Client: A phenylalanine on a strand of this ACT domain protein offers its ring to my 63-residue minibinder.

The target sequence is: MYIHQISVFIENKPGNIANFTNFLAEHKIDMRAFQIADSSDFGIIRIIVDDPFNTLTLLRDNDWICNLTHVIGVKLPDEPGSMAKAMNVIASNGYSVDYVYAFLARGTDDALMVFRVKDEDTDKVAALLVRSGMKTVDQEDLAKM

The starting binder is: SKAKRLYKKAKRKVLEYLGAPLEELLEFIDEVIEELKEEGEEDPEIRRVINFFKFVYKAIKNN

Here is the predicted structure of the unmutated complex.
């Protein structure tokens, strides 16, 4: 019912992000989405990939400290206010969102939104969004897109 | 430098433990942090290494 995001923990040194993206390219890993959350000294690279478990193993075998995080995927209609509608449904039901980002599905104009809630809330929020008429996207769905 | 060697050693330890259950992983990272403190947390370079693993701890815990 969710997407497996990979979170990679880095020092903010010159070239570290480029080294990471070059490493993925060398191993033919397609990043479906990419986001950086950072402080002045450290950062988290968040990625969505087609094969998260094999990618996680590859990264760990090559000295990248990383973990899996569950995120909820939602397919957004291509119309103004789609993201706000989803966020309002979540907030009005008392759930907090830790972060959100969006990306385009491969070869299409459809936008995908991913967002992070507490693990204990993941199934409840996903069900809420479906009842509200939204289409959730899980890891298997993502691989077909 | 001493701090660079400590960083590499601590990183290798944490990488090997990443498959453990969350509570065991967090306890292990705490142990690594305490070992680094014993090496001289008053040294600014060692303190930066300590702060990196504290960052990793918090990021994994907050999930």
């Amino acid at each position: 019912m969710y997407i497996h995001q990979i979170s990679v923990f880095i020092e903010n040194k010159p070239g570290n992000i480029a080294n990471f993206t070059n490493f993925l390219a060398e191993h033919k890993i397609d990043m479906r989405a990419f986001q950086i959350a950072d402080s002045s000294d450290f950062g988290i690279i968040r990625i969505i990939v087609d094969d998260p478990f094999n990618t996680l193993t590859l990264l760990r075998d090559n000295d990248w400290i990383c973990n899996l995080t569950h995120v909820i995927g939602v397919k957004l209609p291509d119309e103004p206010g789609s993201m706000a509608k989803a966020m309002n449904v979540i907030a009005s039901n008392g759930y907090s969102v830790d972060y959100v980002y969006a990306f385009l599905a491969r070869g299409t104009d459809d936008a995908l939104m991913v967002f992070r809630v507490k693990d204990e809330d993941t199934d409840k929020v996903a069900a809420l969004l479906v009842r509200s008429g939204m289409k959730t996207v899980d890891q298997e769905d993502l691989a077909k897109m | 430098s001493k701090a660079k060697r400590l960083y590499k050693k601590a990183k290798r330890k944490v990488l090997e433990y990443l498959g453990a259950p969350l509570e065991e992983l967090l306890e292990f990272i705490d142990e690594v942090i305490e070992e680094l403190k014993e090496e001289g947390e008053e040294d600014p370079e060692i303190r930066r290494v300590i702060n990196f693993f504290k960052f990793v701890y918090k990021a994994i815990k907050n999930n």

How do the two meet?

Consultant: That ring is target F9, and F52, F55, V56, A59 and I60 of the binder's third helix gather around it. The binder's first helix and the following loop cover a neighbouring patch formed by target R60, D63 and I65. All structures here, and all gains, losses and ties, are computed rather than measured. Each design is compared with the incumbent, the best one so far.

Client: What does F52L do in the third helix?

Consultant: Predicted affinity decreases. Binder F52 lies against target F9, I10, E11, F42 and I65, whereas the leucine design has no reliably placed complex. A smaller, non-aromatic side chain probably fills this broad patch less well.

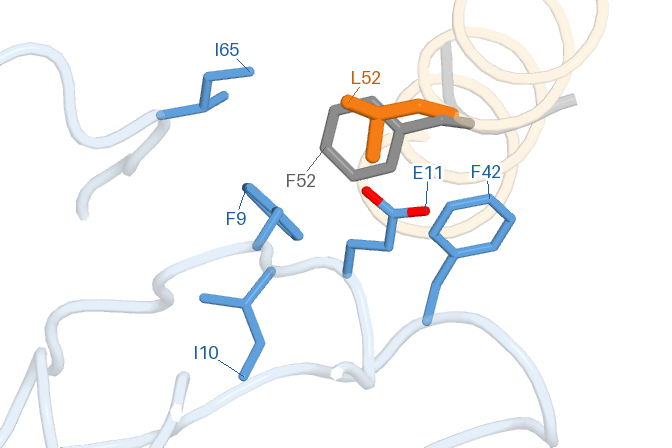
F52L is shown with target F9, I10, E11, F42 and I65, with the old side chain gray, the new one orange and target residues blue. Throughout, dashed lines are the polar contacts of just the one model drawn; some don't hold up in repeat predictions, and the text doesn't count them.

Client: And L18V, in the loop after the first helix?

Consultant: Computed binding goes up, so L18V is carried forward. Leucine touches only target R60, while valine also meets L56 and C66, suggesting that its compact shape seats the loop better. Elsewhere, binder I60 reaches target N67, and binder N63 trades its backbone hydrogen bond to target R116 for side-chain bonds to D98 and R116.

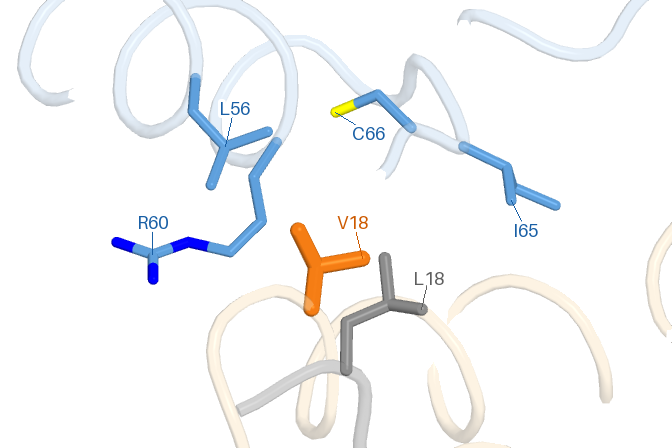
L18V is shown with target L56, R60, I65 and C66.

Client: How does L15N fare in the first helix?

Consultant: It decreases predicted affinity. Binder L15 rests against target R60, D63 and I65. Asparagine keeps R60 and hydrogen-bonds to the backbone of target W64, but leaves the other two, and binder V18 loses target R60 and C66. New contacts, including a salt bridge from binder R12 to target D63, apparently cannot replace that packing.

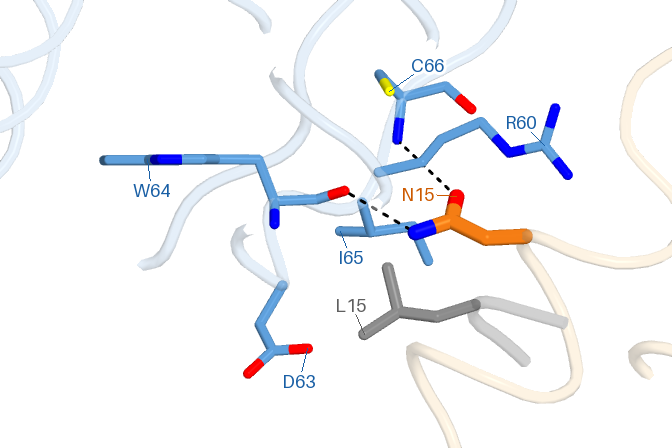
L15N is shown with target R60, D63, W64, I65 and C66.

Client: What about G19L in the loop?

Consultant: Computed binding goes down. Glycine only grazes target L56. Leucine settles against it, but binder V18 loses target L56 and R60, and binder K11 loses its packing on target D63. The added bulk may displace its neighbour, or the loop may need glycine's flexibility.

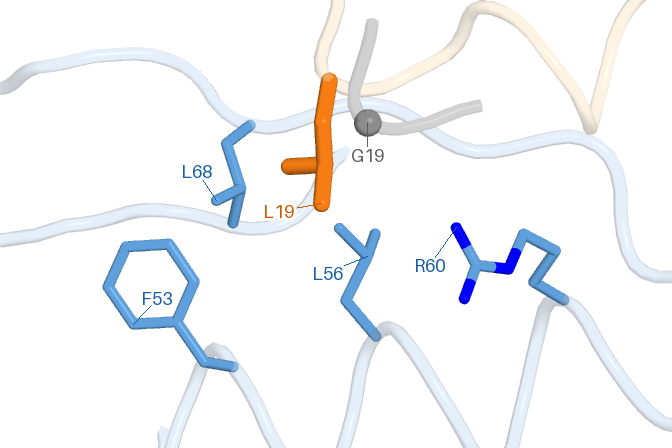
G19L is shown with target F53, L56, R60 and L68.

Client: What happens with L15Q?

Consultant: Predicted affinity decreases sharply. Leucine's contacts with target R60, D63 and I65 give way to a complex too uncertain to describe. As with asparagine, a polar amide seems a poor cover for this patch.

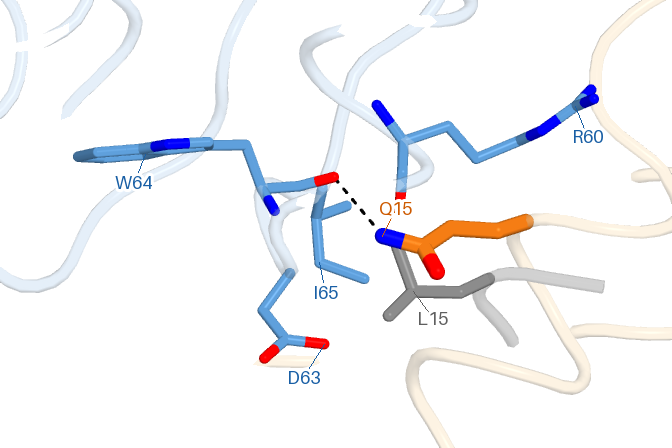
L15Q is shown with target R60, D63, W64 and I65.

Client: And I60T, late in the third helix?

Consultant: Computed binding goes down a long way. Binder I60 contacts target F9 and N67. Threonine hydrogen-bonds to N67 but gives up F9, while binder N63 reverts to a backbone bond with target R116. The new polar contact looks like poor compensation for lost hydrophobic packing.

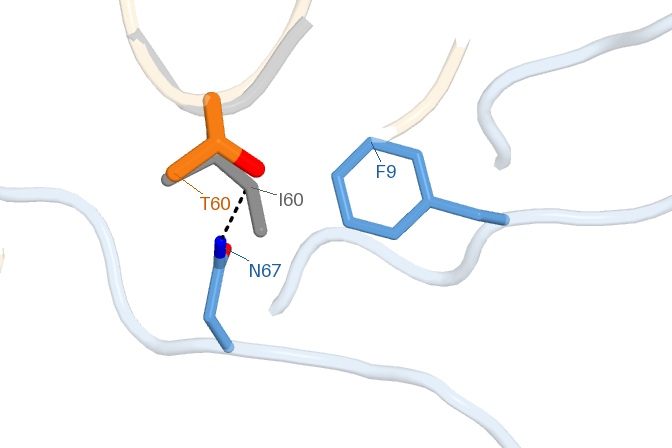
I60T is shown with target F9 and N67.

Client: How about I60E at the same position?

Consultant: There is another large decrease in predicted affinity. No dependable binding arrangement emerges, so glutamate's contacts are unknown. Placing a charge where isoleucine meets target F9 is plausibly costly, because a carboxylate resists losing its surrounding water.

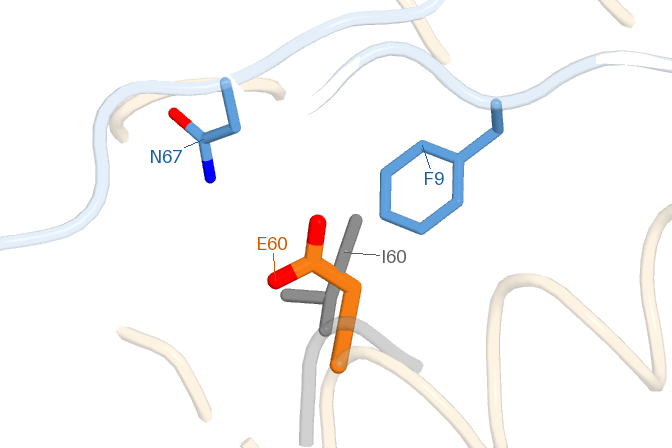
I60E is shown with target F9 and N67.

Client: What does F52Y give?

Consultant: Predicted affinity increases, and the incumbent becomes L18V+F52Y. The ring still lies against target F9, I10 and F42, and tyrosine adds a hydrogen bond to the backbone of F9. It leaves target I65, which binder V14 now touches. The likely advantage is a polar anchor gained while most of the aromatic packing survives.

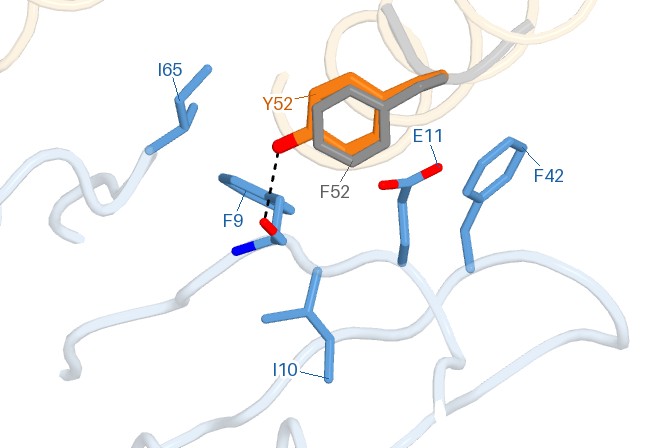
F52Y is shown with target F9, I10, E11, F42 and I65.

Client: And V56L, one helical turn along?

Consultant: Computed binding goes down. Binder V56 touches target F9, and leucine extends to F42 and I65 as well. Despite further gains elsewhere, the salt bridge from binder R48 to target E11 disappears, and binder V14 and N51 lose target I65 and F42, respectively. The larger side chain may crowd its neighbours out.

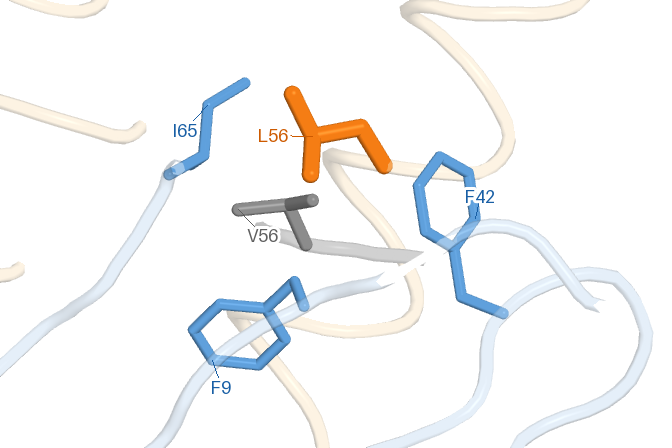
V56L is shown with target F9, F42 and I65.

Client: What comes of V18F in the loop?

Consultant: Predicted affinity decreases. Phenylalanine keeps target R60 but exchanges L56 and C66 for I65 and N67, which binder V14 and I60 then lose. Binder R48 also comes near the like charge of target K13. The ring seems too large for valine's niche.

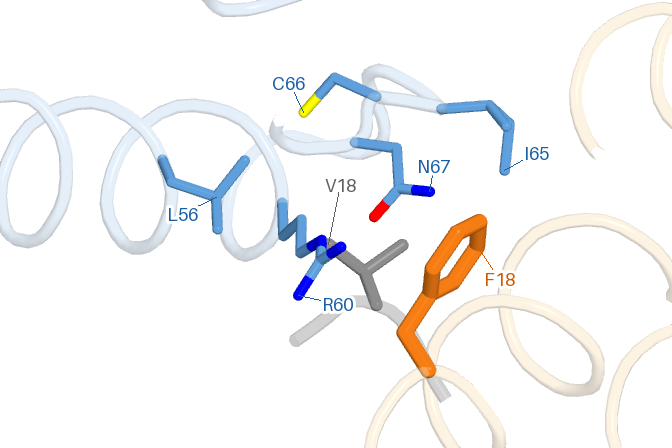
V18F is shown with target L56, R60, I65, C66 and N67.

Client: How does F28A do in the second helix?

Consultant: Computed binding goes up, and F28A joins L18V+F52Y in the incumbent. Neither phenylalanine nor alanine makes lasting contact with the target here, so the contacts do not explain the gain.

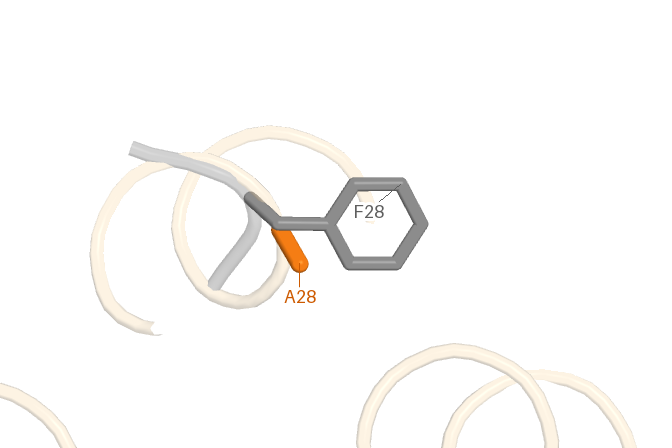
F28A is shown with no target residue close enough to draw.

Client: And L22T in that same helix?

Consultant: Predicted affinity is essentially unchanged, and the incumbent stays. Leucine only brushes target N67 and threonine has no consistent partner, so there appears to be little to lose.

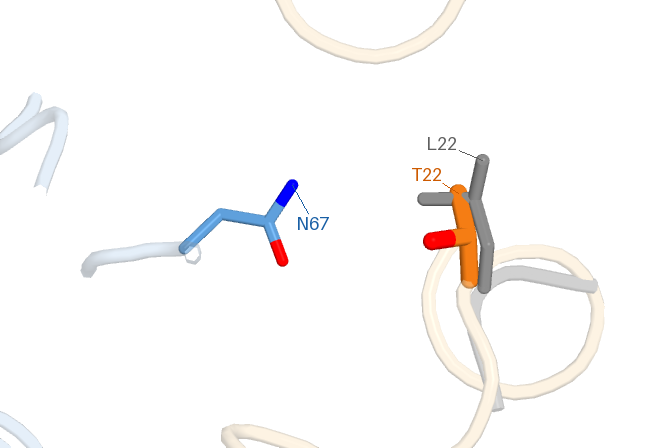
L22T is shown with target N67.

Client: What about V56M?

Consultant: It sends computed binding down. Methionine keeps valine's contact with target F9 and adds I65, and binder Y52 gains target E11, but binder I60 loses target N67. As with leucine, extra reach seems to disturb the surrounding fit.

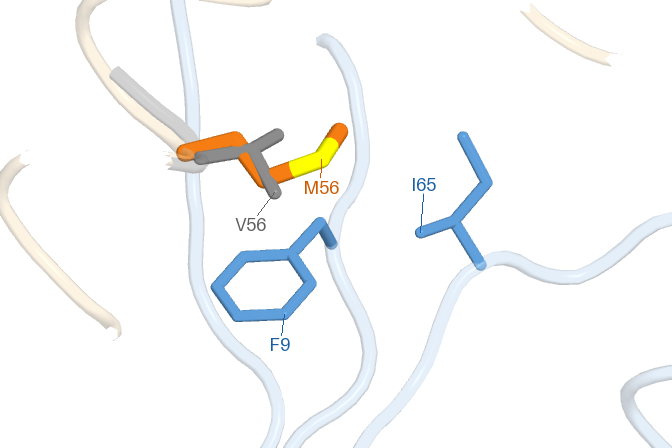
V56M is shown with target F9 and I65.

Client: How does L15M turn out?

Consultant: Predicted affinity decreases greatly. Methionine retains target R60, D63 and I65 and adds W64, while binder V14 loses I65. Those changes hardly account for so large a drop. Together with the amide substitutions, it suggests that leucine's particular shape matters, beyond its being nonpolar.

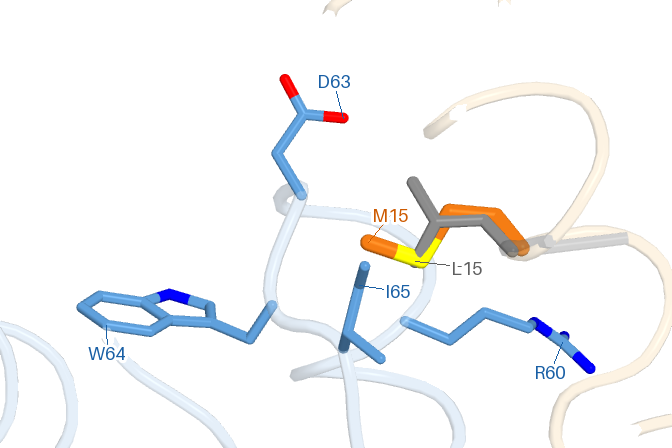
L15M is shown with target R60, D63, W64 and I65.

Client: And N62D, at the end of the third helix?

Consultant: Computed binding holds about level, so the substitution is not kept. Both side chains merely skim target D98, perhaps too lightly for the added negative charge to matter. Binder A59 loses target I44 without evident cost.

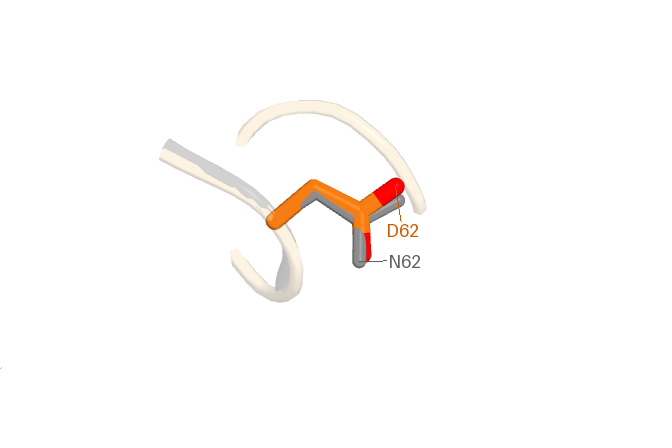
N62D is shown with no target residue close enough to draw.

Client: What does V18W do?

Consultant: Computed binding goes down steeply. Tryptophan keeps target L56 and R60 but misses C66. As with phenylalanine, binder V14 and I60 lose target I65 and N67, which fits the idea that bulk in this loop unsettles both contacting helices.

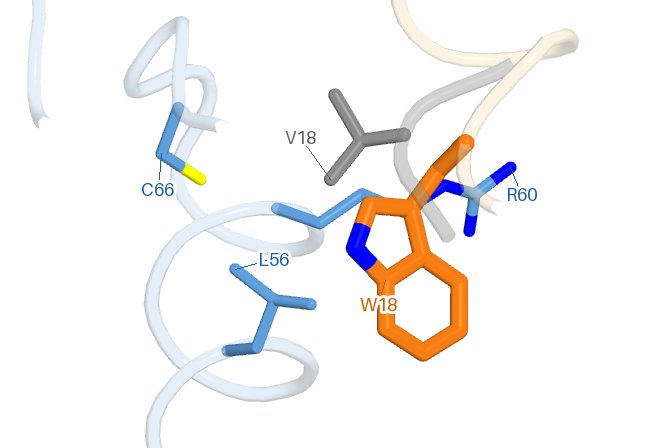
V18W is shown with target L56, R60 and C66.

Client: And V18E?

Consultant: Predicted affinity decreases by a wide margin. Glutamate touches target R60 without forming a salt bridge, gives up L56 and C66, and sits near the negative target D61. Binder A59 also loses target I44. Lost packing and charge repulsion probably both contribute.

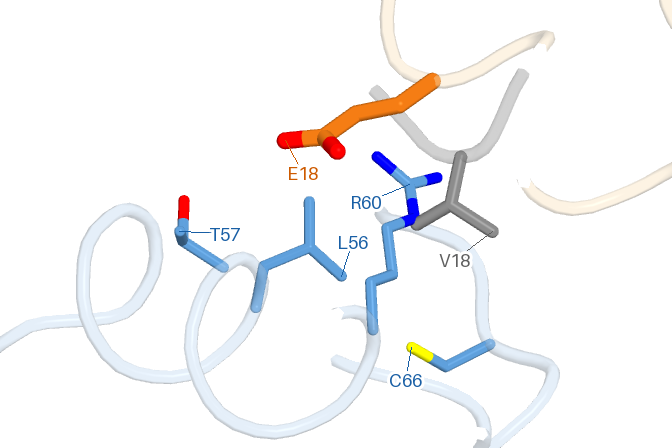
V18E is shown with target L56, T57, R60 and C66.

Client: Which design is best overall?

Consultant: It is L18V+F28A+F52Y, with predicted affinity far above that of the start and a confidently modelled interface.

Its sequence is: SKAKRLYKKAKRKVLEYVGAPLEELLEAIDEVIEELKEEGEEDPEIRRVINYFKFVYKAIKNN

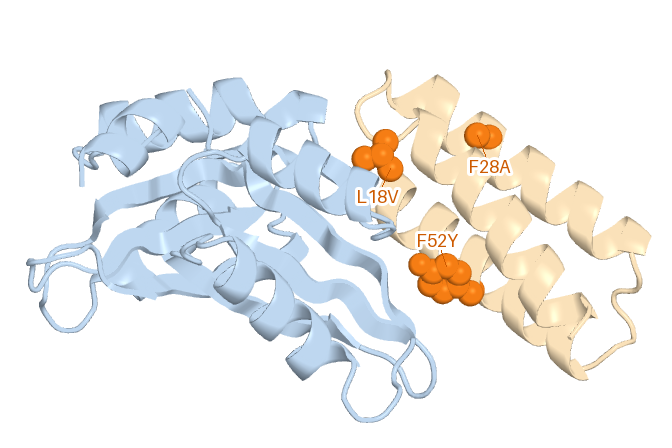
The whole final complex is shown with the target pale blue, the binder pale orange and the side chains changed by L18V+F28A+F52Y as orange spheres.

Client: So what does this target want from a binder?

Consultant: The predictions favor a closely fitted, mostly nonpolar helix face over target F9, F42 and I44. Binder position 52 does best with tyrosine, whose ring packs while its hydroxyl reaches the target backbone. Position 56 prefers valine to longer side chains, and position 60 prefers isoleucine to polar or charged ones. Binder N51, F55 and A59 complete that face, though none is varied here.

On the neighbouring patch, the predictions favor leucine at binder 15, against target R60, D63 and I65, and compact valine at binder 18, against target L56, R60 and C66, with glycine next to it. Around the rim, binder K11 and N63 hydrogen-bond to target D63 and R116, and binder R48 pairs with target E11 and D41, although their individual worth is untested. Alanine at binder 28 is favored for reasons the interface does not reveal.

The predictions argue against extra bulk at binder 18, 19 or 56, negative charge at 18 or 60, and hydrogen bonds bought at the expense of nonpolar packing at 15 or 60.